User: The target is a STAS-like domain-containing protein from Staphylococcaceae, possibly just one domain of it: MVRKKTLVVSEYVDGFVYNKQGDIIYNEISRILLNNEAVEISLENVNVVTSSFLNSAFVRFTDYLTFNEFKQKLIFKNGQPHVINMIKDRIIFAYQSNSKKIVKR

The starting binder is a nanobody: QVQLVESGGGLVQAGGSLRLSCAASGRTSSISAMAWFRQAPGKEREFVAAVSRRGSTLYADSVKGRFTISRDNAKNTVFLQMNSLKPEDTAVYYCAAANSRSGALTVGGLDYWGQGTQVTVSS

Backbone model:
């Protein structure tokens, strides 16, 4: 079992709209992943998110991780259903796009 | 299928700079990210920096602010600009690459490795 750290998103940023806010979360997740650990990403008090925030915070990791690694290492919890669904849809879309790109030279 | 060749290593005084290059050849269209790792004598190989196909970057805390990774997509070449070098940066630096079916953040996840280039920082 991989060691896990908990990251409460709302403790690091006061909004979930801008790329800069996403970059803060990205950097914190990166430290945990580079330490060969999983991260439980708690979305308590995260009511509204934008595509810009989600792309900067989470979707960037799809270029560095396989889909299985992403599911094992980035664990989302305590989120409202609409936020969770938005994240899942964007991650799935990113991996689908990556598969299409590897077909050609 | 992919070959990686590092260059640019050498001896430099503390506080100095070096620029490492890694040229990729072969079936490079499958590469999703390229990374630099380093290994000091008697230590495990450790992550330094990565750059994704889309230009996102990632740095180990020990080099953040001093090292810059960049990519020239036209030449399939990745660079590591190393500034403010310290004796503890002394290591063999390895270029590595991951395709979309592999991870880029750990040694065990990377598909392709270069042979390494020595960087020595004297005090």

Where do they meet?

Reply: The site is mostly helical, including the target's Y26, S30, L34, R60, D63 and Y64, with L65 and T66 in a loop. Numbering is sequential along each chain, not an antibody scheme. All structures and outcomes here are computed rather than measured.

User: What does S102Y+G103T do?

Reply: Both CDR3 residues lightly touch the target's Y64 and T66, and G103 also brushes L65 and E69. The calculation strongly disfavors this mutant. It has no reliable pose, so crowding by the larger side chains is only a guess.

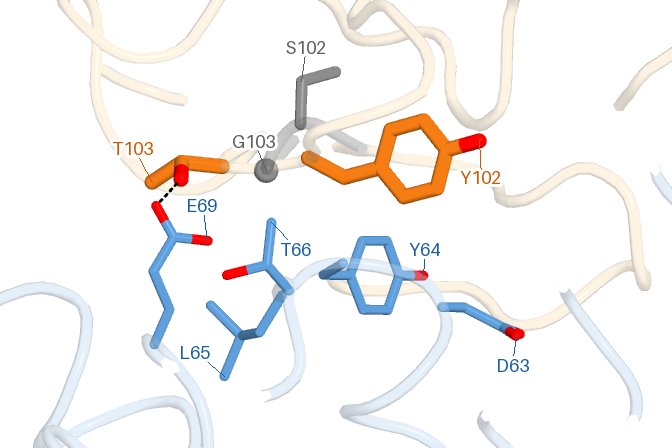
S102Y+G103T near target D63, Y64, L65, T66 and E69, with old side chains gray, new ones orange and target residues blue. Throughout, dashed lines are the polar contacts of just the one model drawn; the text goes by what most predictions agree on, which may be fewer bonds.

User: And A50N+Y59W+G103D?

Reply: In CDR2, A50 rests on the target's Y64 and Y59 grazes its L34, while G103 lies near its E69. The mutant is predicted to impair binding severely, and its placement is uncertain. Aspartate might repel E69, but any of these changes could be responsible.

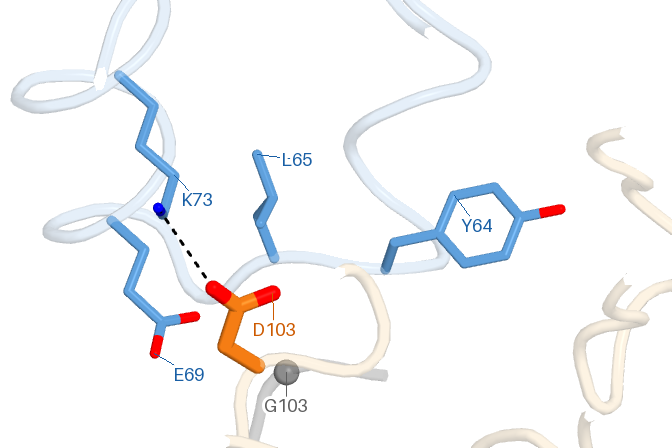
G103D with target Y64, L65, E69 and K73.

User: What about L58I alone?

Reply: L58, in CDR2, packs against the target's S30, L34 and Y64. The change is predicted to improve binding, and the mutant becomes the running best. Isoleucine keeps L34 and Y64 and trades S30 for Y26, although the binder's S56 loses a hydrogen bond to target R60. Branching nearer the backbone probably suits this hydrophobic patch.

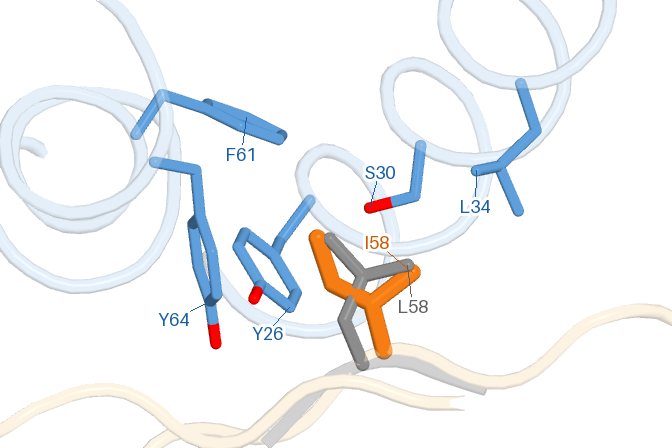
L58I among target Y26, S30, L34, F61 and Y64.

User: How does I58M+S102N+G103P compare?

Reply: I58 sits against the target's Y26, L34 and Y64, while S102 and G103 skim its loop around T66. A large drop in affinity is expected. Methionine reaches S30 and F61 but leaves Y26, proline presses on D63 and Y64, and the binder's T57 loses a backbone hydrogen bond to Y64. Other hydrogen bonds form, but may not make up for a distorted fit.

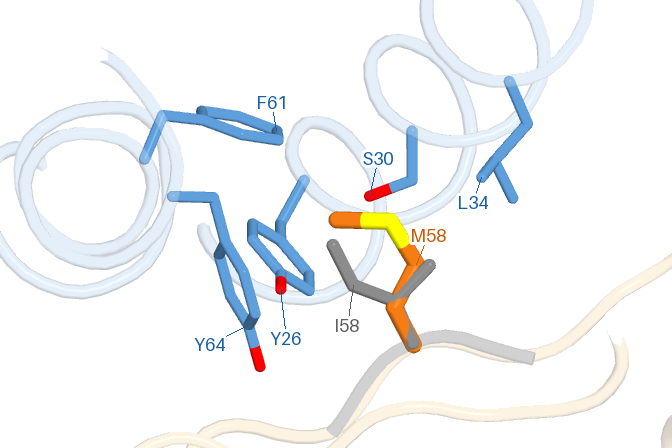
I58M among target Y26, S30, L34, F61 and Y64.

User: And S32K+I58Q+A104V?

Reply: S32, in CDR1, hydrogen-bonds to the target's D63 backbone. I58 occupies the hydrophobic patch, and A104, in CDR3, lies on target Y64 with a hydrogen bond between their backbones. The combination is predicted to be very damaging, and no dependable pose emerges. Polar glutamine may suit the patch poorly, though its effect is not isolated.

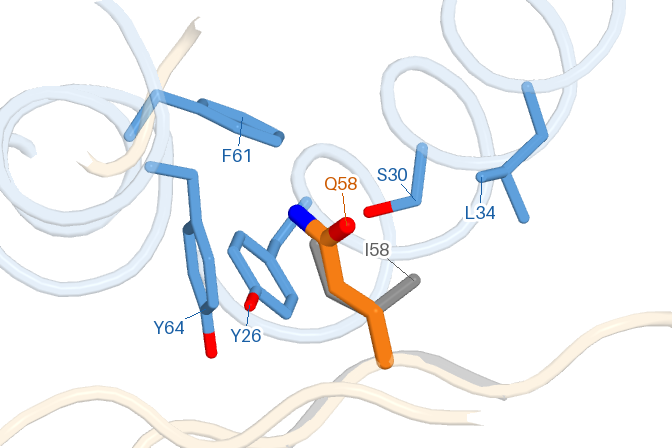
I58Q, overlaid on the earlier design's pose, with target Y26, S30, L34, F61 and Y64.

User: What happens with S29T+S32N+G103V?

Reply: S29, in CDR1, grazes the target's V103, S32 bonds to its D63 backbone, and the binder's G103 skirts its loop. This mutant is predicted to destabilize the complex greatly. Asparagine keeps the hydrogen bond and valine the light touches, while the binder's L105 loses target L33. The contacts explain little, but the CDR3 backbone may need glycine's flexibility.

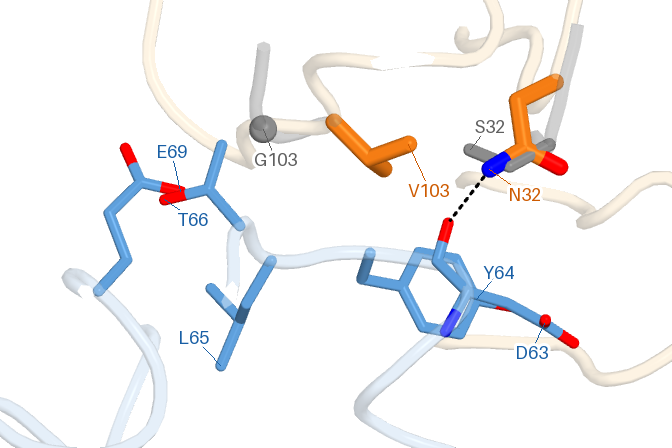
S32N+G103V with target D63, Y64, L65, T66 and E69.

User: What about S32N+A104V+D111A?

Reply: S32 bonds to the target's D63 backbone, A104 lies on its Y64, and D111, in CDR3, has no lasting contact. The calculation favors this mutant, making it the running best. N32 now packs on D63, and V104 keeps the backbone bond and packing at Y64, though the binder's L105 loses target L34. Valine may cover the ring better, but the credit cannot be divided. S32N and A104V each appeared in a disfavored mutant, so a combination's result need not apply to every member.

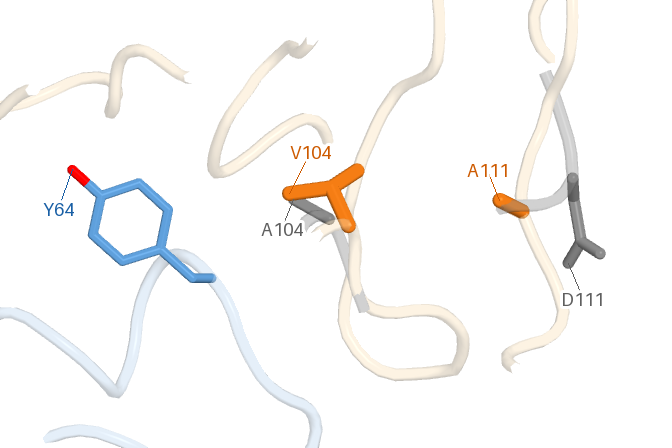
A104V+D111A with target Y64.

User: And N32A+I58L?

Reply: N32 rests on the target's D63, and I58 now spans its Y26, S30, L34 and Y64. The pair is expected to reduce affinity sharply. Alanine still meets D63, but leucine loses S30 and L34, and the binder's R53 loses its salt bridge to D63. That fits the earlier preference for isoleucine, though N32A may contribute.

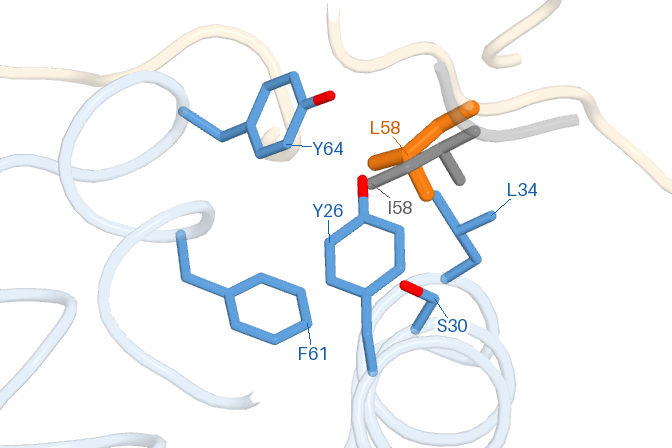
I58L among target Y26, S30, L34, F61 and Y64.

User: What does A98G+L110V do?

Reply: Both are in CDR3, where A98 just reaches the target's D63 and Y64 and L110 has no steady contact. The mutant is predicted to be advantageous and becomes the running best. Neither new residue holds on to the target, and the framework's D61 loses its salt bridge to target R31. The contacts do not explain the gain; perhaps smaller residues let CDR3 settle better.

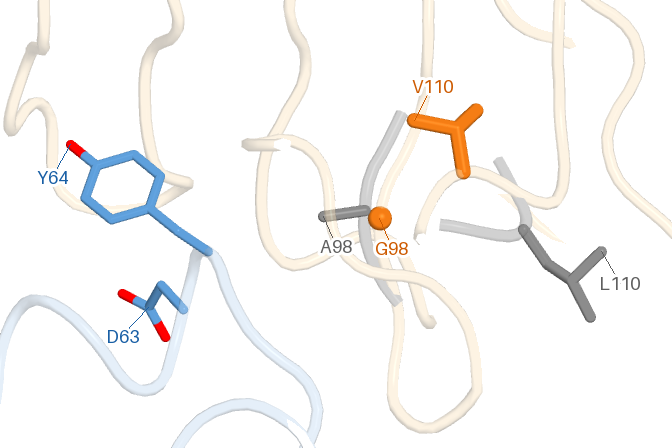
A98G+L110V with target D63 and Y64.

User: How about A50R+T57A+Y59E?

Reply: In CDR2, A50 sits against the target's Y64, T57 makes backbone hydrogen bonds to Y26 and Y64, and Y59 brushes L34. Binding is predicted to be badly impaired, with no trustworthy pose. Arginine may not fit where alanine meets the ring, and both new charges would lie near hydrophobic surface.

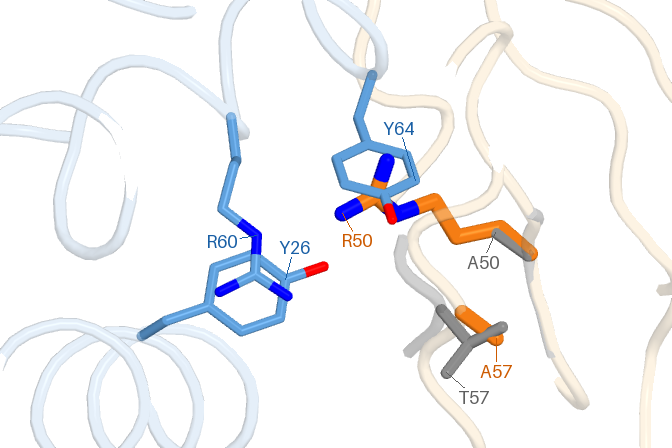
A50R+T57A, overlaid on the earlier design's pose, with target Y26, R60 and Y64.

User: And I58F on its own?

Reply: I58 lies among the target's Y26, S30, L34 and Y64. The change is heavily disfavored by the calculation, which cannot place the binder reliably. Phenylalanine is hydrophobic too, so the likely problem is a rigid ring too bulky for this space.

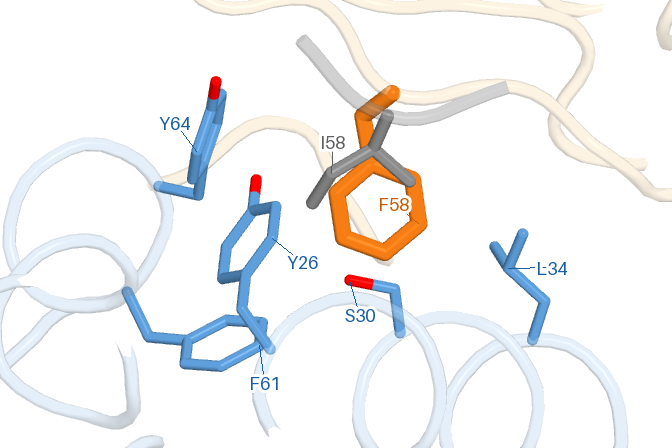
I58F among target Y26, S30, L34, F61 and Y64.

User: What about N99T+R101N?

Reply: These CDR3 residues only graze the target's T66. The pair is predicted to be tolerated, with about the same result, and the running best stays. Both replacements graze T66 too, suggesting that this edge asks little of either side chain.

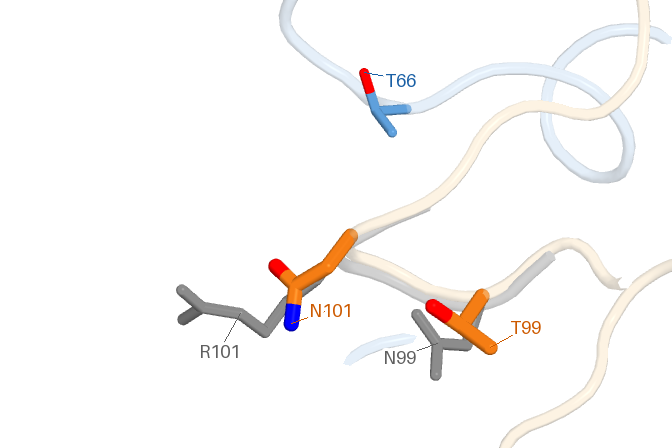
N99T+R101N with target T66.

User: And N32Y+Y59H?

Reply: N32 packs on the target's D63, and Y59 lightly meets its L34. The mutant is expected to reduce affinity. Tyrosine leaves D63 to pack on target N98 and bond to its backbone, while histidine still brushes L34. The binder's D61 regains target R31, but I58 loses Y26. The new contacts may come at the cost of the central fit.

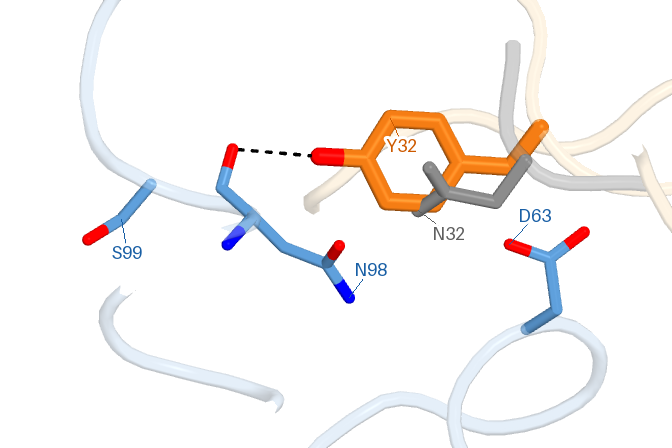
N32Y with target D63, N98 and S99.

User: How does N32I+R54M+S102Y fare?

Reply: N32 rests on the target's D63, R54 in CDR2 forms a salt bridge with it, and S102 skims T66. These changes are predicted to destabilize the complex. Isoleucine packs on target D63 and N98, and tyrosine still skims T66, but methionine hardly reaches D63. The binder's A33 also loses target Y64, and S56 its bond to R60. Losing the charge pair is a plausible cause.

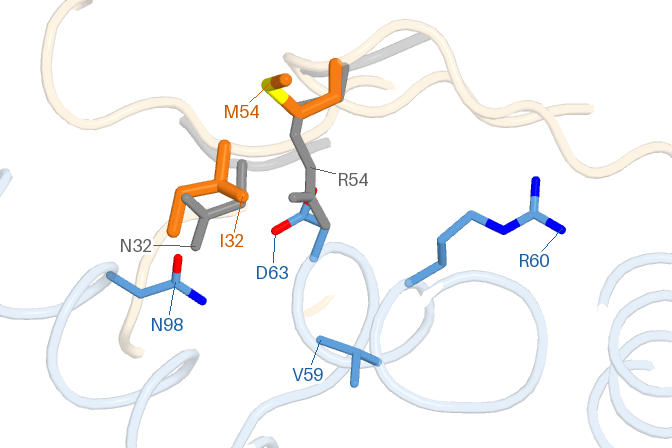
N32I+R54M with target V59, R60, D63 and N98.

User: What about A50S+T57S+G103Q?

Reply: A50 packs on the target's Y64, T57 bonds through its backbone to Y26 and Y64, and G103 skirts the target's loop. The mutant is predicted to be highly damaging. Glutamine packs on L65, but S50 only grazes Y64, and both S57 and V104 lack the backbone bonds to it. The binder's R54 also nears the like-charged target K101. A loosened hold on Y64 probably outweighs the new contacts.

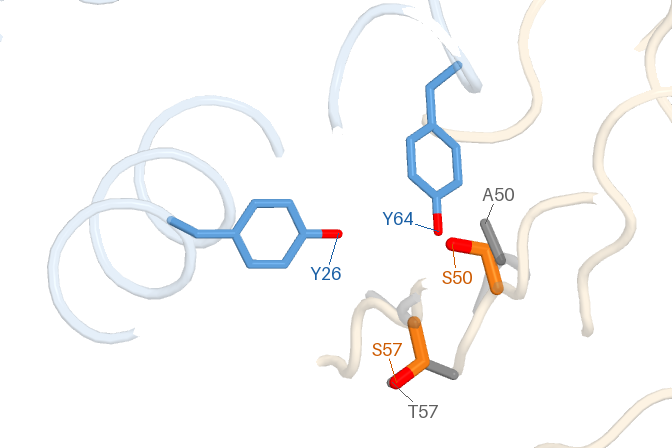
A50S+T57S with target Y26 and Y64.

User: And V104T+L105M?

Reply: Both CDR3 residues pack on the target's Y64, with V104 also bonding to its backbone and L105 touching L65. Affinity is expected to fall steeply. Threonine keeps the bond but loses the packing, while methionine leaves L65 for L33 and L34, retaining Y64. Threonine is shaped like valine, so its polarity may be the problem, though the methionine shift could matter too.

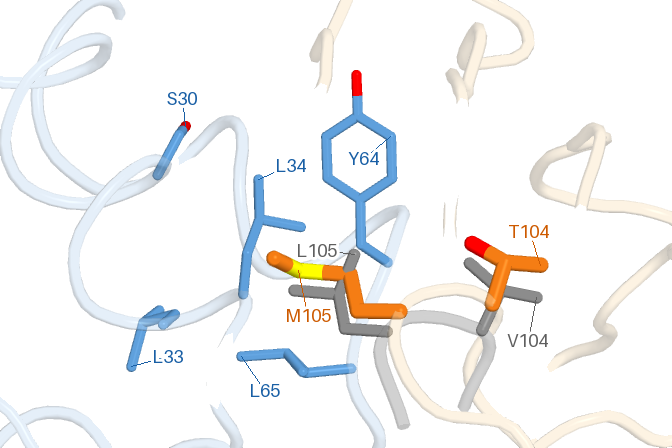
V104T+L105M with target S30, L33, L34, Y64 and L65.

User: What does S52K+R53W+G109N do?

Reply: In CDR2, S52 packs on the target's D63 and Y64, and R53 forms a salt bridge with D63 and a hydrogen bond with N98. G109, in CDR3, brushes target E69. The calculation strongly disfavors the mutant. The binder adopts a different pose, with lysine bonding to the Y64 backbone and neither W53 nor N109 in steady contact. Crowding at 52 and the lost salt bridge could both contribute.

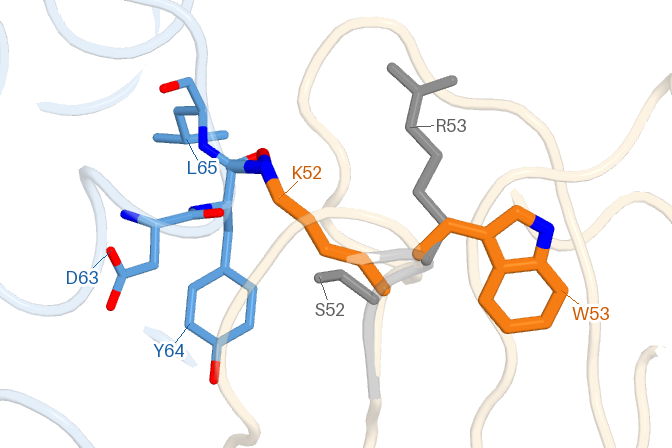
S52K+R53W with target D63, Y64 and L65, the old binder overlaid on the new pose.

User: Which design is best overall?

Reply: The one carrying S32N+L58I+A98G+A104V+L110V+D111A, which is predicted to bind far better than the start and has a confidently modelled interface: QVQLVESGGGLVQAGGSLRLSCAASGRTSSINAMAWFRQAPGKEREFVAAVSRRGSTIYADSVKGRFTISRDNAKNTVFLQMNSLKPEDTAVYYCAAGNSRSGVLTVGGVAYWGQGTQVTVSS

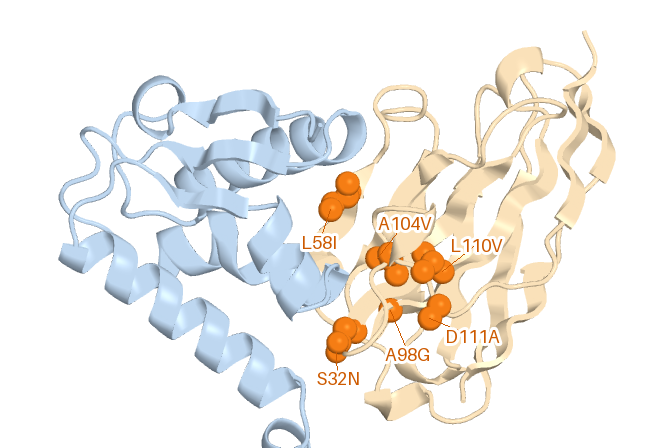
The whole final complex, with the target pale blue, the binder pale orange and side chains that differ from the start as orange spheres.

User: So what does this target want from a binder?

Reply: The predictions favor a close fit around the target's Y64, with small binder residues at 33, 50 and 52, hydrophobic V104 and L105, and backbone hydrogen bonds from 56, 57 and 104. At binder position 58 they favor isoleucine against the target's Y26, S30, L34 and Y64, ahead of leucine and far ahead of phenylalanine. The framework's F47 also covers L34. The target's D63 is best met by arginines at 53 and 54, with N32 alongside.

In the binder's CDR3, smaller residues at 98, 110 and 111 accompany predicted gains, and 99 and 101 tolerate change. The predictions argue against replacing G103, putting polar or bulky residues against Y64, or removing the arginines at D63, though those lessons come from combined changes. Only position 58 is tested alone.